Mutations in a minibinder against Centromere protein S

The target is isoform 3 of Centromere protein S.

Target sequence: MEEEAETEEQQRFSYQQRLKAAVHYTVGCLCEEVALDKEMQFSKQTIAAISELTFRQCENFAKDLEMFASICRKRQE

Starting minibinder sequence: SSEKALIQAIKIVFRLILEDLKDKDSPKSIRLKNAINKLIIALDKIENGEISVDSEEFVNAIDEVKDAAN

This is the structural model for those sequences.
Amino acid sequence: MEEEAETEEQQRFSYQQRLKAAVHYTVGCLCEEVALDKEMQFSKQTIAAISELTFRQCENFAKDLEMFASICRKRQE
Amino acid sequence: SSEKALIQAIKIVFRLILEDLKDKDSPKSIRLKNAINKLIIALDKIENGEISVDSEEFVNAIDEVKDAAN
Repeated sequence: MEEEAETEEQQRFSYQQRLKAAVHYTVGCLCEEVALDKEMQFSKQTIAAISELTFRQCENFAKDLEMFASICRKRQE
Repeated sequence: SSEKALIQAIKIVFRLILEDLKDKDSPKSIRLKNAINKLIIALDKIENGEISVDSEEFVNAIDEVKDAAN
């Protein structure tokens, strides 16, 4: 097998960290655009907090989507 | 799966960011919008199982966002 062999826990952690990185960089860039456009400054700490909150909201929304999908599956199956 | 739902949530956020930037036409803003579009395309492929989060396509899309900030 040419793929890396990792534990299931390590694979889930790596998966989430890569998605988190995508969110953090994108939100950070947006924060910089907003700061420039509005002639204001965000601290690095503020940008990091906004990025982390954004990712946590994505996780929360994903949990809601899974809950709705489970309810729909019960009704159809 | 919860993993697919997470990808769907992230795509929604990225599309909302693109909508907010739709009237921004600076060279930096255009590069950022293009990079975000590539991220959404890569996320669609990850959701469909066509590529992985470790793929060159996804890693390169992230790097383009990083480059657009500079």

All structures and binding effects described here are computational predictions, not experimental measurements.

The first variant carries L6W, I10T and K66A, and scores far below the starting design. In the starting design, binder L6 and I10 on helix 1 both meet target L19 and C58, while K66 on helix 3 lies against target Y25. The variant cannot be placed reliably. A bulky tryptophan may crowd the helix 1 contact, but its effect cannot be separated from the others.

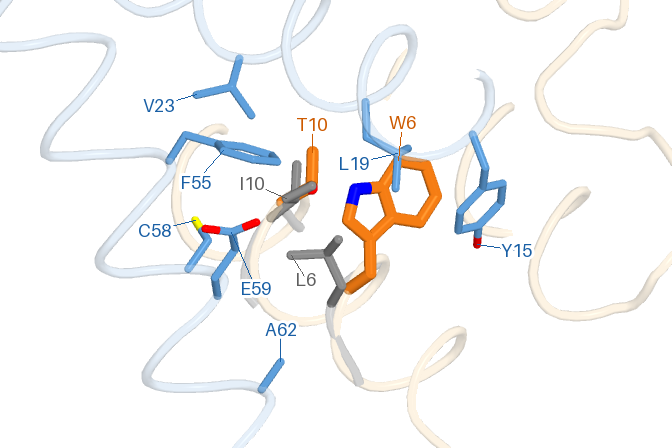
L6W and I10T overlaid on the earlier pose near target L19, V23 and C58, with old side chains gray, new ones orange and target residues blue. Each close-up shows one of several predicted models, with close polar atoms joined by dashes; the text counts only contacts that most of the models share.

With F14L alone, the modelled interface deteriorates sharply. Binder F14, on helix 1, covers target A22, V23 and T26, and no dependable binding mode emerges with leucine. Hydrophobicity alone therefore seems insufficient, and the ring's size or shape probably matters.

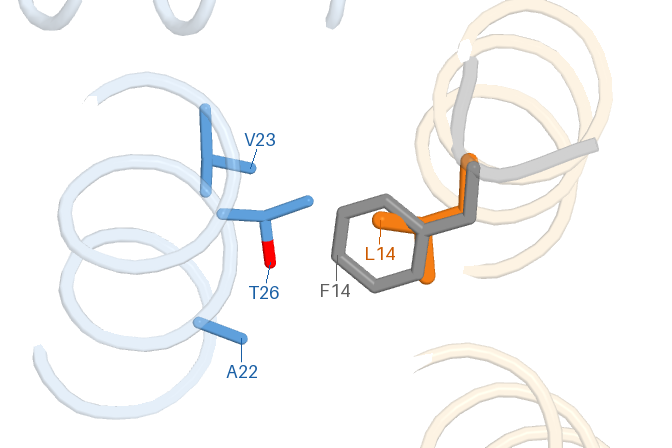
F14L beside target A22, V23 and T26.

The combination of A5D, I17K and D54N is expected to reduce affinity greatly. Charges replace binder A5, which sits against target A62 and L65, and binder I17, which touches target L30. Loop residue D54 also gives up the charge that pairs with target R18. The resulting pose is uncertain, but burying charges against nonpolar surface is a plausible cost.

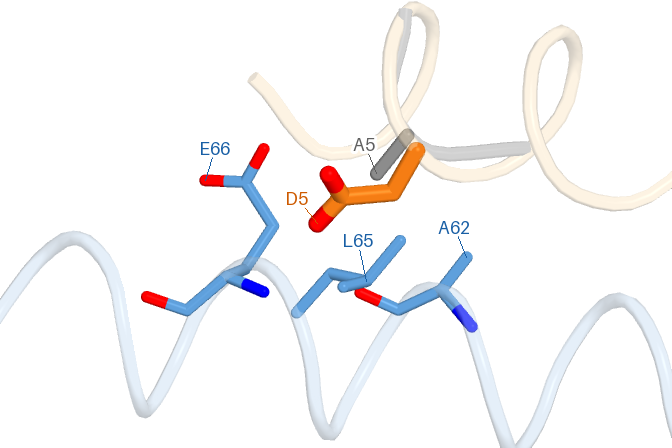
A5D overlaid on the earlier pose near target A62, L65 and E66.

I62Y, on helix 3, scores far above the starting design. Isoleucine contacts target A22 and Y25, whereas tyrosine spans target R18, A21 and Y25, suggesting that the larger ring covers this helical face better. Elsewhere, binder L43 and I46 gain contact with target Y15, while some helix 1 contacts are lost, including that of I17 with target L30. This variant becomes the best design so far.

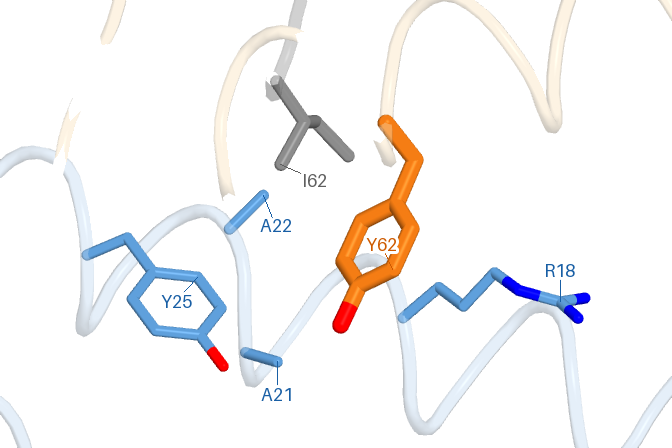
I62Y with target R18, A21, A22 and Y25.

Adding L32H, V59S and K66M to that design makes the modelled interaction much weaker. On helix 2, H32 keeps the contact with target C29 and adds a hydrogen bond to target E33. On helix 3, however, S59 loses valine's contact with target R18, and M66 only grazes target Y25. The new bond apparently fails to offset the lost packing.

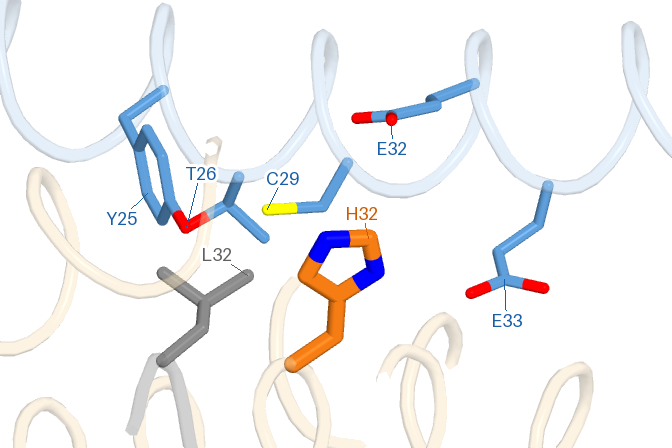
L32H near target C29, E32 and E33.

A variant with L21K, I46V and A69M is far inferior by the score. Before mutation, binder L21 lightly touches target E33, I46 meets target Y15, and A69 lies against target Y25. Shortening residue 46 or enlarging residue 69 could disturb packing on these tyrosines, but without a reliable pose the cause remains open.

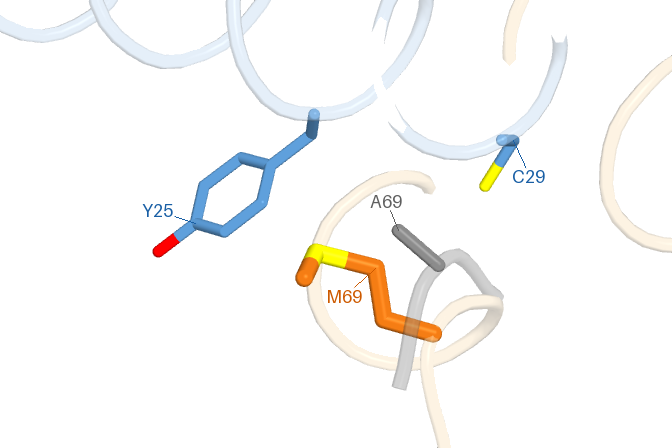
A69M overlaid on the earlier pose near target Y25 and C29.

Together, D20V, K28Y and V53L score far below the best design so far. Binder V20 retains the contact with target L30, and loop residue L53 reaches target Y15 and L19. Y28 gives up lysine's salt bridge to target E32 and only brushes target C29 and E33, while binder L43 loses target Y15 and L19. Looser attachment of helix 2 may explain the decline.

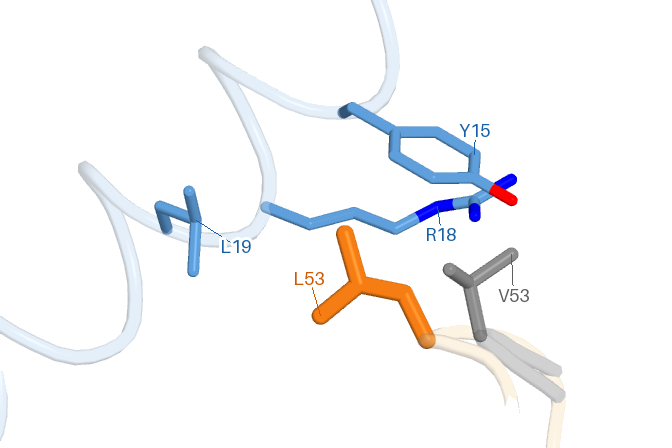
V53L near target Y15, R18 and L19, with the old binder overlaid on the new pose.

When F14L, I46V and Y62V are combined, the modelled interface deteriorates severely, leaving no trustworthy pose. Each mutation shrinks a binder side chain in contact with the target stretch from Y15 to T26. The result agrees with the earlier single mutations, which favor rings at binder positions 14 and 62.

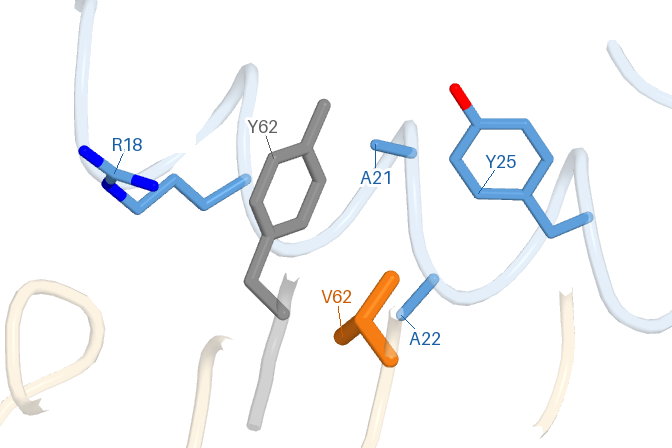
Y62V with target R18, A21, A22 and Y25.

The helix 1 mutations I10T, V13K and L16M are expected to enhance affinity. Binder V13 touches only target T54, whereas K13 also lies along target C58 and hydrogen bonds to target Q57. T10 keeps target C58 and exchanges target V23 for L19, and residue 16 makes no steady contact in either form. Lysine's long stem and polar tip offer a plausible explanation, although no variant isolates it. All three mutations join I62Y in the best design so far.

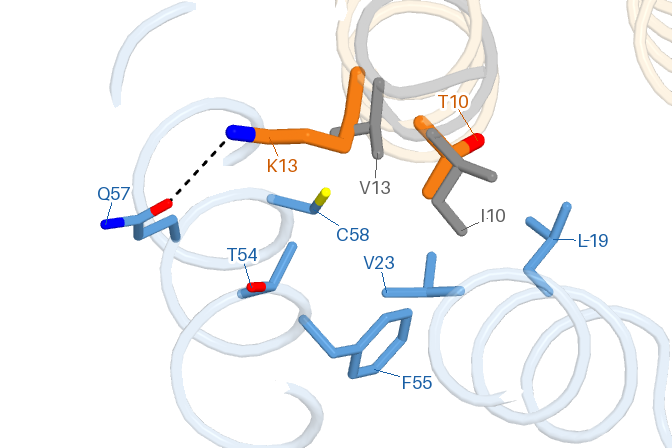
I10T and V13K with target L19, V23, T54, Q57 and C58.

With L6V, K24Y and A69R, the modelled interaction gets much weaker. Binder L6 normally fits among target Q16, L19, E59 and A62, and loop residue K24 forms a salt bridge with target D37. Valine has less reach, tyrosine lacks the charge, and arginine adds bulk beside target Y25. Any of these could contribute, and the new contacts cannot be assigned.

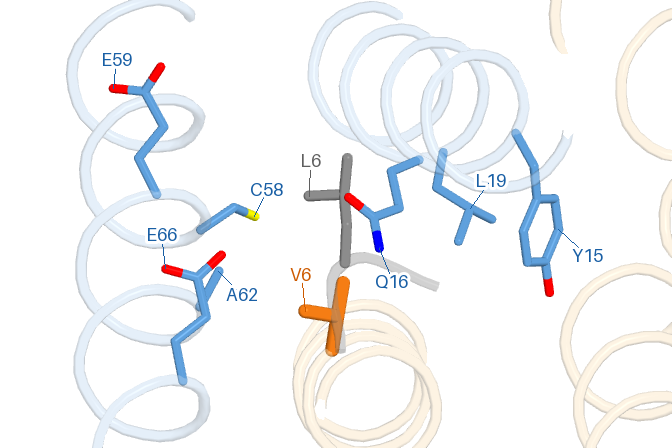
L6V among target Q16, L19, E59 and A62.

The single mutation L21D scores far below the best design so far. Binder L21, late in helix 1, rests against target L30, and the aspartate variant has no well-defined placement. It probably suffers both from losing that nonpolar contact and from bringing a negative charge near target E33.

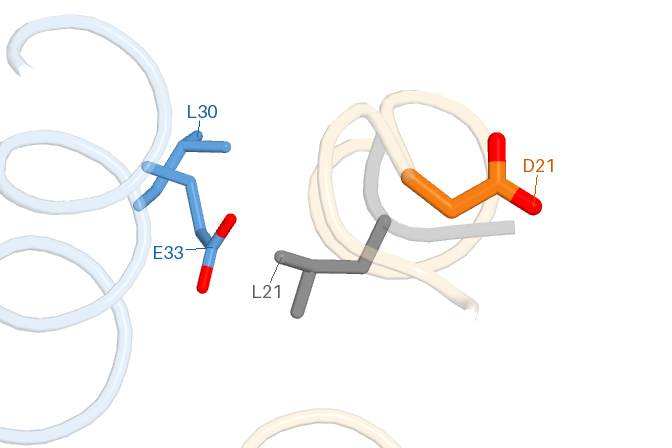
L21D overlaid on the earlier pose near target L30 and E33.

Introducing E3I, I12V and K24G is expected to reduce affinity substantially. The original binder residues contact target Y15, F61 and D37, respectively. No reliable complex is predicted, so the explanation is tentative: valine may fall short of target F61, while glycine removes the salt bridge and may loosen the loop.

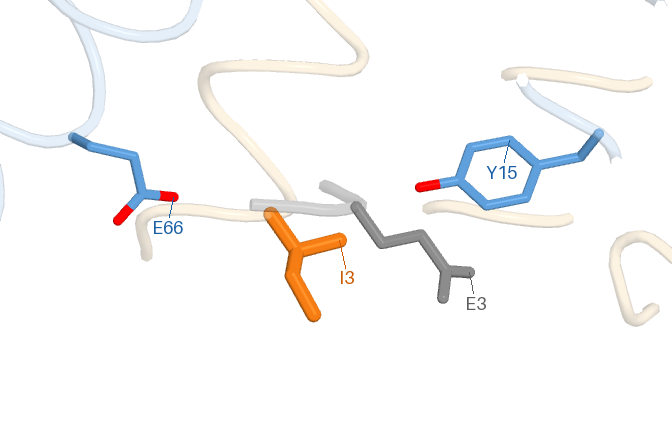
E3I overlaid on the earlier pose near target Y15 and E66.

The variant carrying Q8W, F58D and V65S is markedly inferior by the score, and its pose is unresolved. Beforehand, binder Q8 touches target L65, V65 makes only glancing contacts, and F58 on helix 3 nestles against target Y15, R18 and L19. Replacing that ring with a small charged group is a likely cost, though the other mutations may add to it.

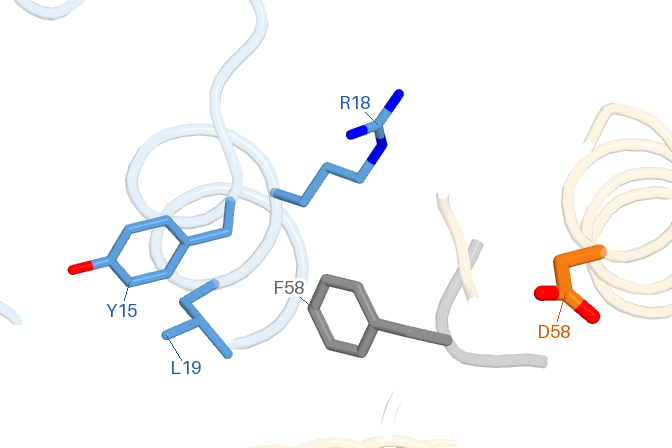
F58D overlaid on the earlier pose near target Y15, R18 and L19.

Q8E, F14Y and Y62I together score below the best design so far. Binder E8 still touches target L65, and Y14 forms hydrogen bonds to target T26 and the backbone of target A22 and V23. However, I62 loses target A21 and Y25, and binder T10 loses target L19 and C58. Reversing the favorable I62Y mutation may account for the decline, so the effect of tyrosine at position 14 remains unknown.

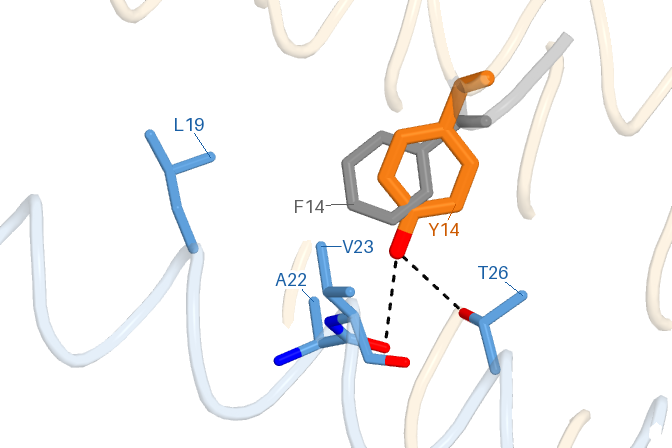
F14Y with target L19, A22, V23 and T26.

With F58N alone, the modelled interface deteriorates greatly and the binder has no dependable placement. Asparagine is uncharged, so the loss does not require the negative charge of the earlier F58D. Both results suggest that a small polar side chain cannot replace the ring against target Y15, R18 and L19.

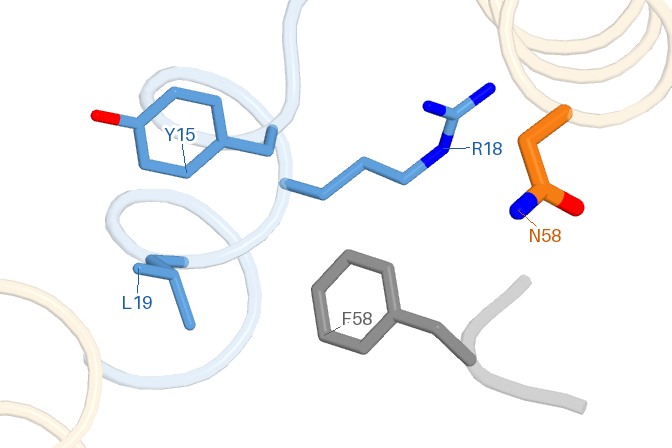
F58N overlaid on the earlier pose near target Y15, R18 and L19.

A variant combining E3F, D20E and A69R scores far below the best design so far. Binder F3 keeps the contact with target Y15, and R69 retains target Y25 while adding target C29 and a salt bridge to target E32. Meanwhile, E20 nearly leaves target L30, and binder T10 and L43 lose target C58 and L19, respectively. These mixed changes do not clearly explain so large a drop.

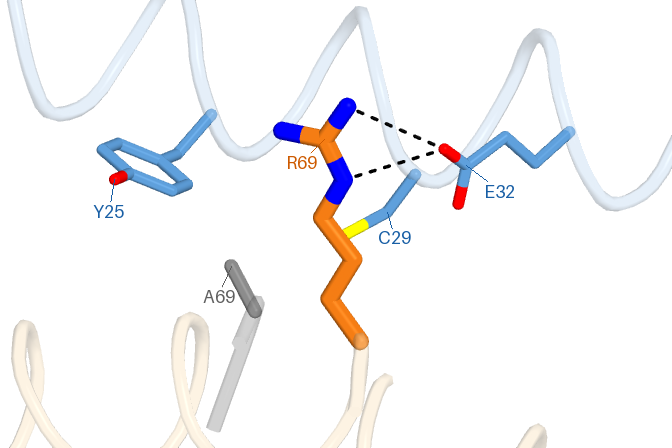
A69R with target Y25, C29 and E32.

The best design overall carries I10T, V13K, L16M and I62Y. It scores far above the starting design, and its interface is predicted with confidence.

Final sequence: SSEKALIQATKIKFRMILEDLKDKDSPKSIRLKNAINKLIIALDKIENGEISVDSEEFVNAYDEVKDAAN

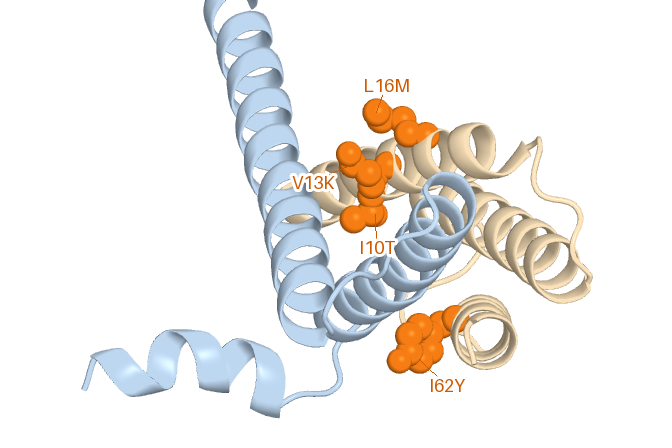
The final complex, with the target pale blue, the binder pale orange and the side chains that differ from the start as orange spheres.

The predictions favor aromatic side chains at binder positions 14, 58 and 62, set against the target helix from Y15 to T26, and a nonpolar residue at position 21 against target L30. Single mutations support F14, F58, Y62 and L21 directly. Evidence from combined mutations is less specific, but favors a small residue at position 5, leucine at 6, a long hydrogen bond donor at 13 near target Q57, and lysines at 24 and 28 opposite target D37 and E32.

The predictions disfavor shrinking the aromatic residues and placing short polar or acidic groups at binder positions 21 and 58. They also caution against accepting lost packing for a new hydrogen bond or salt bridge, since several variants gain such bonds and still score lower.